Varying an antibody against SH3 domain-binding glutamic acid-rich-like protein

A glutamate on a surface helix, ringed by hydrogen bonds from the antibody's heavy-chain loops, was the most distinctive residue of the site studied here. It belonged to the SH3 domain-binding glutamic acid-rich-like protein of birds (Neognathae), and the binder was an antibody Fv, a pair of heavy and light variable domains. Every structure and every verdict on binding below came from computation, with nothing measured in an experiment.

Target sequence: MVIRVFVASSSGSVAIKKRQQDVVRFLEANRIEFEEVDITMSEEKRQWMYKNIPEDRQPAQGNPLPPQIFSDDRYCGDYDGFFESKESNTVFSFLGLKPSLASKES

Starting antibody: VH: QITLKESGPTLVKPTQTLTLTCTFSGFSLSTGGIGVSWIRQPPGKALEWLASIRKYSENLYNPSLKSRLTVTKDTSKNQVVLTMTNMDPVDTATYYCARIGRLGLDYWGQGTLVTVSS VL: DIQMTQSPSSLSTSVGDRVTITCRASQDISDNLAWYQQKPGKAPKLLIYDATSLQSGVASRFSGSGSGTDFTFTISSLQPEDVATYFCQQLYSLRLTFGQGTKLEIK

The predicted pose of the binder on its target:
Amino acid sequence: MVIRVFVASSSGSVAIKKRQQDVVRFLEANRIEFEEVDITMSEEKRQWMYKNIPEDRQPAQGNPLPPQIFSDDRYCGDYDGFFESKESNTVFSFLGLKPSLASKES
Amino acid sequence: QITLKESGPTLVKPTQTLTLTCTFSGFSLSTGGIGVSWIRQPPGKALEWLASIRKYSENLYNPSLKSRLTVTKDTSKNQVVLTMTNMDPVDTATYYCARIGRLGLDYWGQGTLVTVSS
Amino acid sequence: DIQMTQSPSSLSTSVGDRVTITCRASQDISDNLAWYQQKPGKAPKLLIYDATSLQSGVASRFSGSGSGTDFTFTISSLQPEDVATYFCQQLYSLRLTFGQGTKLEIK
């Protein structure tokens, strides 16, 4: 099982960059192994991301924005889903991992 | 197979700077969520964590030693370098590098004894 | 920092005996606790992770229990090759801390 975080490394949005950082640093603080998938220069990776988000979880308007989190091919969620899972102490379940408490250090 | 090996001087004089290199294979610091940690053990005594380095997050240092420690990485060479300033005879210890991952410190180098003596 | 207090500091017992070592954390660390075995002159070896889970290739006579602040490491039937120093370590904080160790000897 491989956790993949889809990111845009050259995003012009400060908010998107901060959300991406929040995800990857949280995963590192919990020693969760993951691959970063940079969609900036790859139409193939961007289209895979768009295609593999379930239809009922696609945004009503526009394209899905990074970060987007997958466990192998299973869609875990976007930043809002990730943030909510942290707030409810369900982040390991959100990622499809054995339940545990989140680390306090990052 | 995952392996780590420490290299550097085995004898250092008081006040000198110690530089140790950890060379590893079978994993890369280009992968998020894993890192390399430095741990030391004075002869017959407990393990003491020194520092950890990872891909995305700030380096971590033992607070009691932070002013003396620097850790850096060269991901393309699979190397991590520990620098410790102002060595003292009390710093005589075996120095280990180890991989830190989800399970803990799951792979360790063999260690290198560093003696600090005039 | 999270302090790990390990007990006893040394233990001498006979082959076949049950060995129990305890570790107490200064705060709730959930199951973020590892146990290591260090044989003389060797690097530590990870035995138990997440307080209770056995690392691959580790003999089934080793086990761990507990969560929160109180943890126990058990060898169900001591073997001669188990002579070592055993350490607990918390991984709740990434500023890692170890117990002071338990030196296990055979009578």
């Amino acid at each position: 099982m491989v956790i993949r975080v889809f990111v845009a490394s050259s995003s012009g949005s400060v908010a998107i960059k901060k959300r991406q950082q929040d995800v990857v640093r949280f995963l590192e603080a919990n020693r969760i192994e993951f691959e970063e998938v940079d969609i900036t220069m790859s139409e193939e990776k961007r289209q895979w991301m768009y295609k593999n988000i379930p239809e009922d979880r696609q945004p009503a308007q526009g394209n899905p924005l990074p970060p987007q989190i997958f466990s192998d091919d299973r869609y875990c969620g976007d930043y809002d889903g990730f943030f909510e899972s942290k707030e409810s102490n369900t982040v390991f379940s959100f990622l499809g991992l054995k339940p545990s408490l989140a680390s306090k250090e990052s | 197979q995952i392996t780590l090996k420490e290299s550097g001087p085995t004898l250092v004089k008081p006040t000198q700077t110690l530089t140790l290199t950890c060379t590893f294979s079978g994993f890369s610091l280009s992968t998020g969520g894993i890192g390399v940690s430095w741990i030391r053990q004075p002869p017959g005594k407990a393990l003491e964590w020194l520092a950890s380095i990872r891909k995305y997050s700030e380096n971590l240092y033992n607070p009691s030693l932070k002013s003396r420690l620097t850790v850096t990485k060269d991901t393309s060479k699979n190397q991590v370098v520990l620098t410790m300033t102002n060595m003292d005879p009390v710093d005589t210890a075996t120095y280990y590098c180890a991989r830190i991952g989800r399970l803990g410190l799951d792979y360790w180098g063999q260690g290198t004894l560093v003696t600090v003596s005039s | 920092d999270i302090q790990m207090t390990q007990s006893p500091s040394s233990l001498s017992t006979s082959v076949g005996d049950r060995v129990t070592i305890t570790c107490r954390a200064s705060q709730d660390i959930s199951d973020n606790l590892a146990w290591y075995q260090q044989k003389p002159g060797k690097a530590p070896k990870l035995l138990i992770y997440d307080a209770t889970s056995l690392q691959s290739g580790v003999a089934s006579r080793f086990s761990g229990s507990g969560s929160g602040t109180d943890f126990t490491f058990t060898i169900s039937s001591l073997q001669p090759e188990d002579v070592a120093t055993y350490f607990c370590q918390q991984l709740y904080s990434l500023r890692l801390t170890f117990g002071q160790g338990t030196k296990l000897e055979i009578k």

Antibody residues carry the prefix H: or L: for the heavy or light chain, and residues without a prefix belong to the target. Numbering runs sequentially along each chain and follows no antibody scheme.

In the starting model, that glutamate, E28, was met by CDR-H1 and CDR-H2. A nearby loop arginine, R31, was held by CDR-H3 and CDR-L3, and the light chain also reached the target's C-terminal stretch around K104. Each round made one change to the template, meaning the best design so far, and was judged against it.

Round 1 made the change H:R102Q in CDR-H3, and the calculation strongly disfavored it. H:R102 had rested against the target's R31 and formed a backbone hydrogen bond with it, although this brought like charges close together. Glutamine removed that repulsion in principle, yet the variant could not be placed on the target with confidence. The long arginine side chain may have contributed more through packing or loop shape than its charge cost. The template kept its arginine.

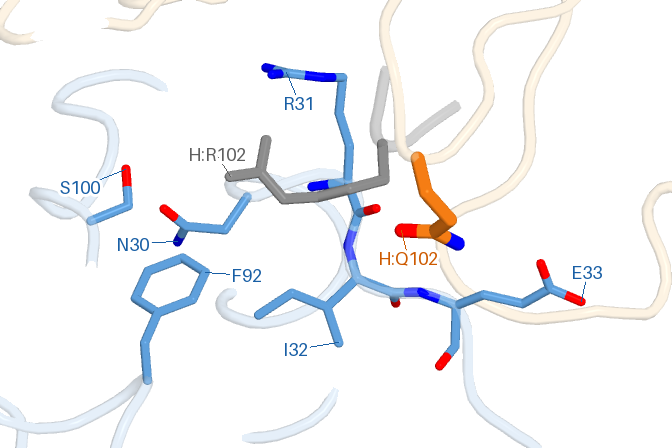
H:R102Q laid onto the template's pose, with the old side chain in gray, the new one in orange and target residues, including R31, E33 and F92, in blue. These views use one predicted model apiece and draw its polar contacts as dashes; some don't hold up in repeat predictions, and the text doesn't count them.

In round 2, H:G33W in CDR-H1 gave a large predicted loss. The glycine had made a backbone hydrogen bond to E28, and with tryptophan there the model found no reliable arrangement of the complex. Glycine lets a loop approach another surface very closely, so the likeliest reading was that a bulky indole had no room at this spot.

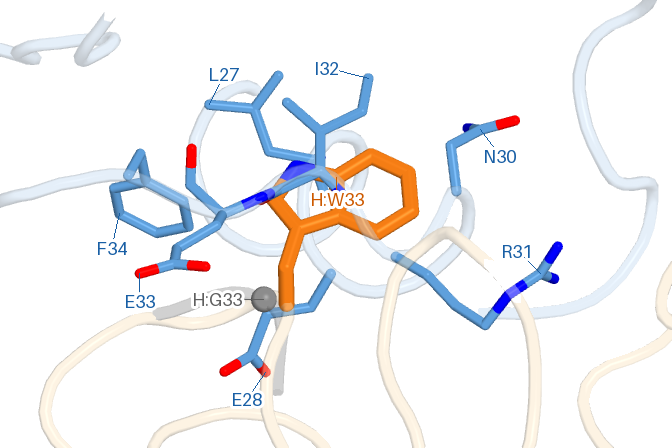
H:G33W superimposed on the template's pose, among target residues E28, R31, I32, E33 and F34.

Round 3 moved to the neighboring glycine with H:G32E, which was computed to be highly unfavorable. H:G32 had been hydrogen-bonded to the target's F34, main chain to main chain, and the variant yielded no trustworthy pose. Such a bond requires the backbones to lie close and in register. Added bulk could have upset that, as could a negative charge near E28, E35 and E36, and this round alone could not separate those causes.

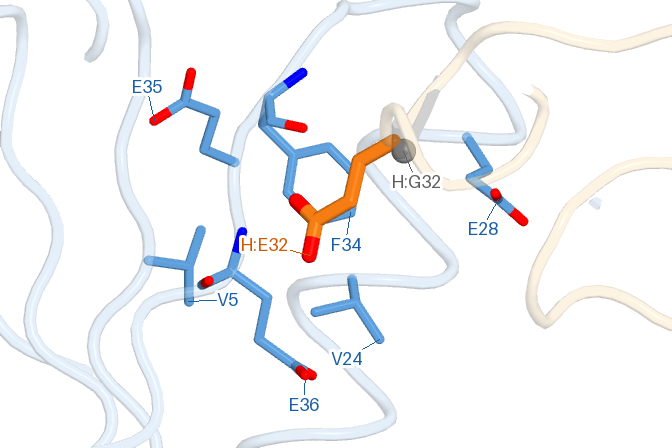
H:G32E laid onto the template's pose, near target residues E28, F34, E35 and E36.

Round 4 tried H:G32V, and it underperformed in silico by a wide margin. Again the complex, with its backbone bond to F34, could no longer be modelled confidently. Because valine is uncharged, repulsion could not account for both results at this position, which pointed toward limited space or a backbone shape suited to glycine.

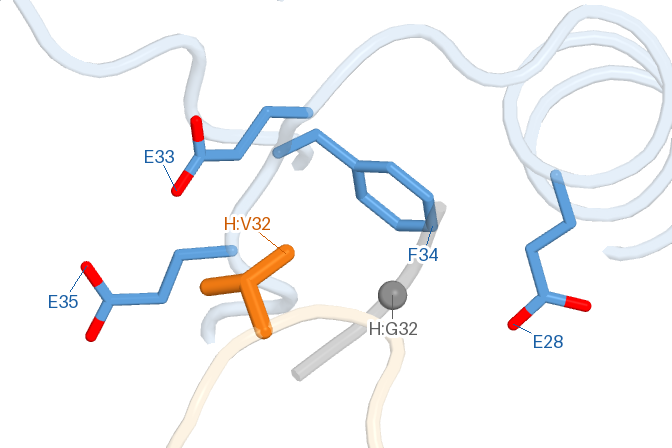
H:G32V with target residues E28, E33, F34 and E35.

Round 5 introduced H:R54Y in CDR-H2 and produced a large predicted gain. The arginine had only grazed E28 and A29, forming no salt bridge despite the acid nearby. Tyrosine lay against E28, while across the interface L:L94 lost its packing on R31. A flat, fairly rigid ring probably covered this part of the helix better than a flexible side chain with an unpaired charge, although the modest shift in contacts did not fully explain so large an effect. H:Y54 entered the template.

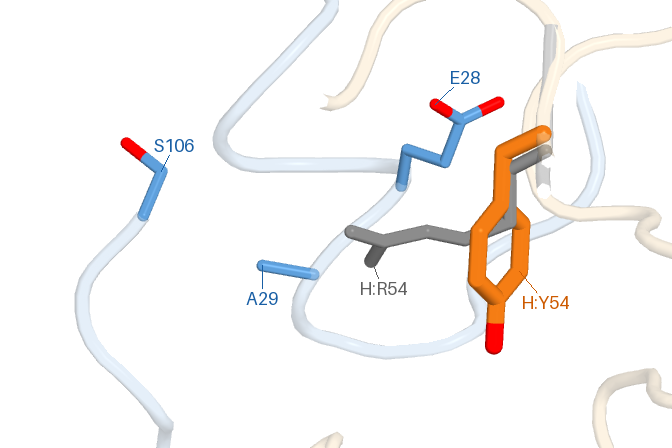
H:R54Y beside target residues E28, A29 and S106.

In round 6, the CDR-L1 change L:N32D was favored by the calculation. Asparagine had offered a hydrogen bond to R31, whereas aspartate formed salt bridges with both R31 and K104. These side chains are almost the same size and shape, so the benefit plausibly came from placing a negative charge between basic target residues without needing more room. The template now carried H:R54Y/L:N32D.

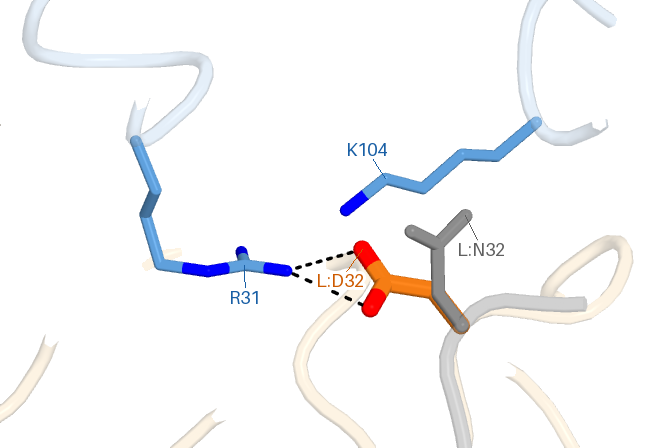
L:N32D with target residues R31 and K104.

Round 7 tested L:S30W in the same loop, and the computed result was essentially neutral. In the current template the serine only brushed S103, and tryptophan reached out to lie on L101 and A102. Those residues sat in a loop near the end of the target chain, where mobility and exposure to solvent may have made extra contact worth little. The template retained serine.

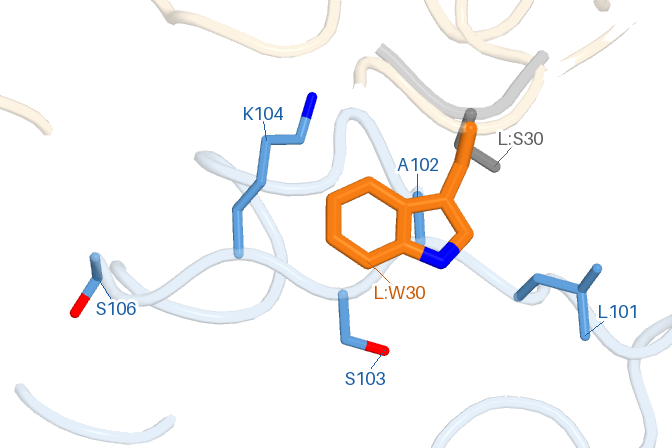
L:S30W alongside target residues L101, A102, S103 and K104.

Round 8 brought H:Y56E in CDR-H2, a large predicted loss. The tyrosine had packed against V24, E28, F34 and E36, with a hydrogen bond to E36 and backbone hydrogen bonds to R25 and E28. Glutamate kept the contacts with V24 and E28, gave up the others and set its charge close to that of E36. Farther away, R31 lost its backbone bond with H:G101 and its salt bridge with L:D32, though it regained contact with L:L94. Removal of the ring and repulsion between acids probably both contributed, and the change was dropped.

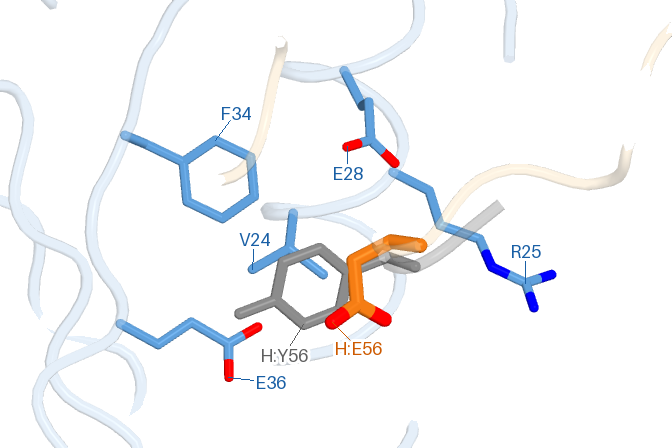
H:Y56E among target residues V24, R25, E28, F34 and E36.

One position along, H:S57I outperformed the template in silico in round 9. Serine had hydrogen-bonded to E28 through both backbone and side chain. Isoleucine preserved the backbone bond and replaced the other with packing on R25 and E28. Arginine and glutamate have hydrocarbon stems beneath their charged tips, and covering those stems was presumably worth more than a hydroxyl bond that water could also supply. The template became H:R54Y/H:S57I/L:N32D.

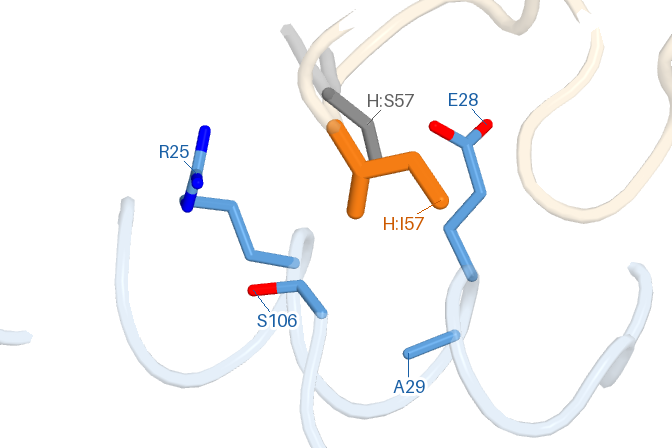
H:S57I next to target residues R25, E28 and A29.

Round 10 made the CDR-H1 change H:T31M, which left the prediction about where it was. Threonine had touched E33 and formed a hydrogen bond with E35, while methionine lay against both and lacked the bond. Here the exchange of a polar contact for wider packing appeared to break even, so the template kept threonine.

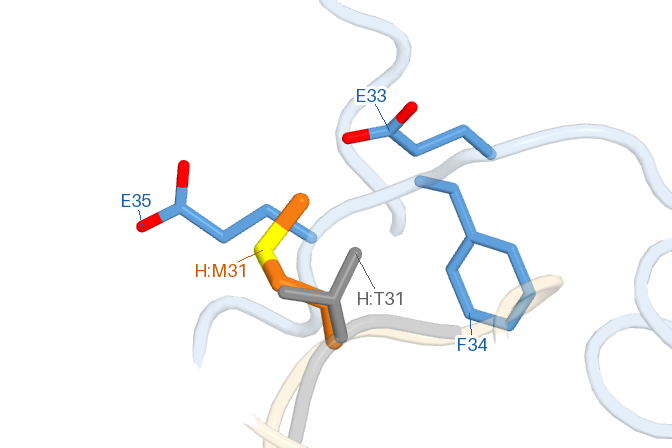
H:T31M with target residues E33, F34 and E35.

In round 11, H:Y56A was heavily disfavored by the calculation. Alanine retained only the backbone hydrogen bond to E28, losing the packing on V24, E28, F34 and E36 along with the hydrogen bond to E36. Trimming a residue to alanine shows what its side chain contributed without adding a charge. The result suggested that the tyrosine mattered in itself, beyond any repulsion that glutamate had introduced.

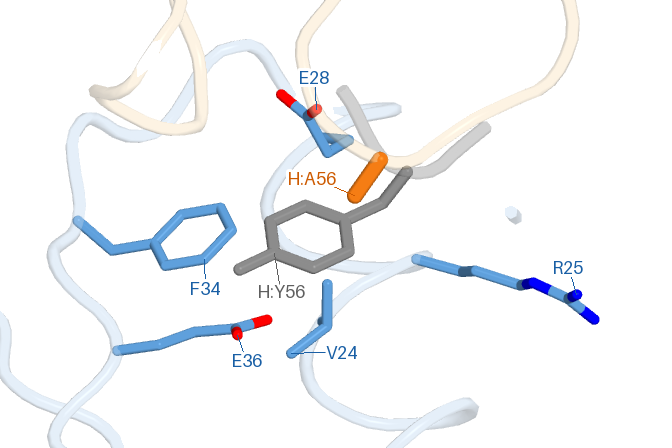
H:Y56A facing target residues V24, R25, E28, F34 and E36.

Round 12 tried H:G32A, and the outcome was a large predicted loss. This variant did give a pose to inspect, in which alanine touched F34 but the bond between the main chains was gone. H:I34 also came away from E33, and H:I100 from R31. A new salt bridge from H:K55 to E36 and new packing of H:Y56 on R25 did not compensate. A single methyl group was apparently enough to shift how the antibody sat, and the glycine stayed.

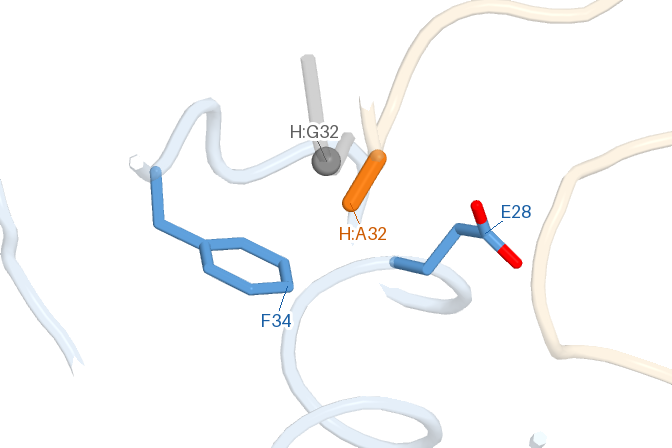
H:G32A beside target residues E28 and F34.

In round 13, H:G32L underperformed severely in silico. Where glycine had paired with the backbone of F34, leucine left the model without a dependable placement of the antibody. A hydrophobic side chain beside a phenylalanine can look attractive, but the original contact had been with that residue's main chain, and leucine probably obstructed it.

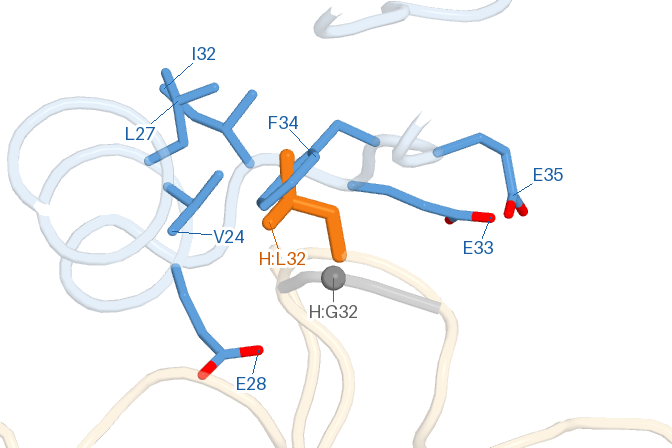
H:G32L overlaid on the template's pose, with target residues including V24, L27, E28 and F34.

Round 14 tested H:G32S, which was computed to be very unfavorable. Serine is small and can form hydrogen bonds of its own, but no convincing complex emerged to preserve the link to F34. Acidic, branched, small and polar replacements had now all fared badly. The simplest inference was that this position needed the absence of a side chain, whether for space or for backbone angles that glycine adopts most easily.

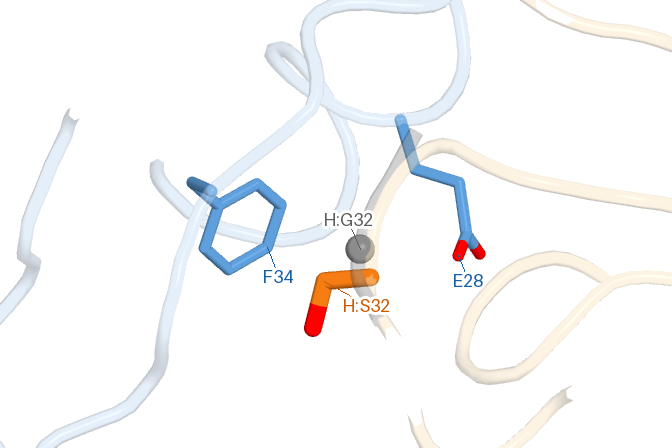
H:G32S with target residues E28 and F34.

Round 15 made the change H:Y56K, and the calculation disfavored it by a large margin. Lysine still packed on V24, E28 and E36 and kept the backbone bond to E28. It formed a salt bridge with E36 in place of the tyrosine's hydrogen bond, and H:K55 gained one there too, but the contact with F34 disappeared. Glutamate, alanine and lysine had each lost that contact, suggesting that an aromatic ring filling this patch mattered more than complementary charge. The template kept its tyrosine.

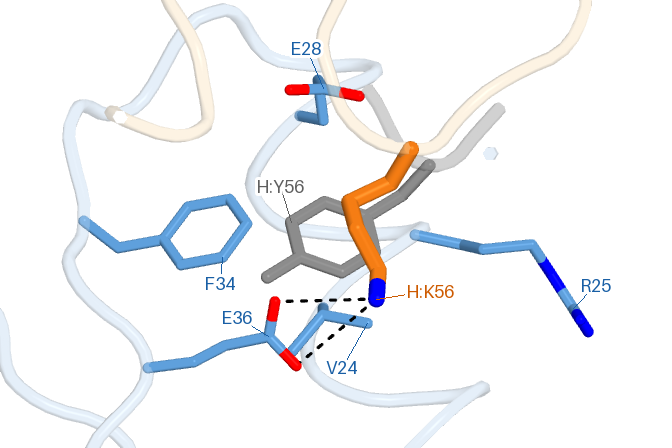
H:Y56K among target residues V24, R25, E28, F34 and E36.

The best design overall was H:R54Y/H:S57I/L:N32D. It represented a large predicted gain over the starting antibody, and its interface was modelled with confidence.

Final antibody: VH: QITLKESGPTLVKPTQTLTLTCTFSGFSLSTGGIGVSWIRQPPGKALEWLASIYKYIENLYNPSLKSRLTVTKDTSKNQVVLTMTNMDPVDTATYYCARIGRLGLDYWGQGTLVTVSS VL: DIQMTQSPSSLSTSVGDRVTITCRASQDISDDLAWYQQKPGKAPKLLIYDATSLQSGVASRFSGSGSGTDFTFTISSLQPEDVATYFCQQLYSLRLTFGQGTKLEIK

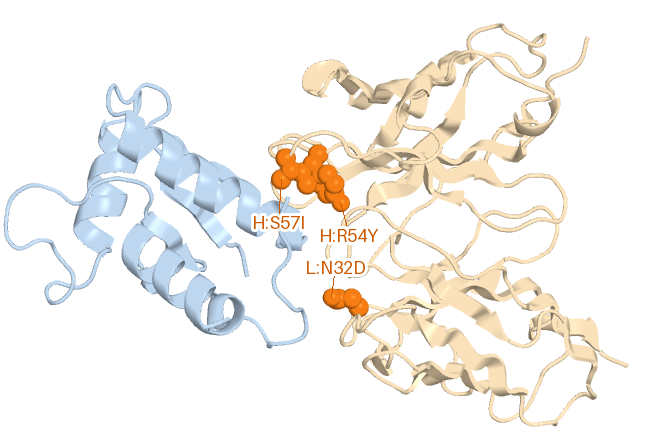
The whole final complex, with the target in pale blue, the antibody in pale orange and the side chains that differ from the start as orange spheres.

Taken together, the predictions favored a binder that brought its backbone close to the target around E28 and F34. That meant glycine at H:32, bonded to the main chain of F34, and glycine at H:33, bonded to E28, although only tryptophan was tried as an alternative there. In CDR-H2 they favored uncharged side chains with broad packing surfaces: tyrosine at H:54 against E28, isoleucine at H:57 against R25 and E28, and tyrosine at H:56 spanning V24, E28, F34 and E36.

On the basic side of the site, the predictions favored a small acid at L:32. Its salt bridge with K104 persisted in the final model, where R31 was held by H:I100, H:G101 and L:L91. Arginine was also preferred to glutamine at H:102, though the final contacts did not show why. Larger hydrophobic residues at L:30 and H:31 made no appreciable computed difference. The changes to avoid, by these predictions, were adding a side chain at H:32, adding bulk at H:33, and giving up the ring at H:56, even in exchange for a salt bridge.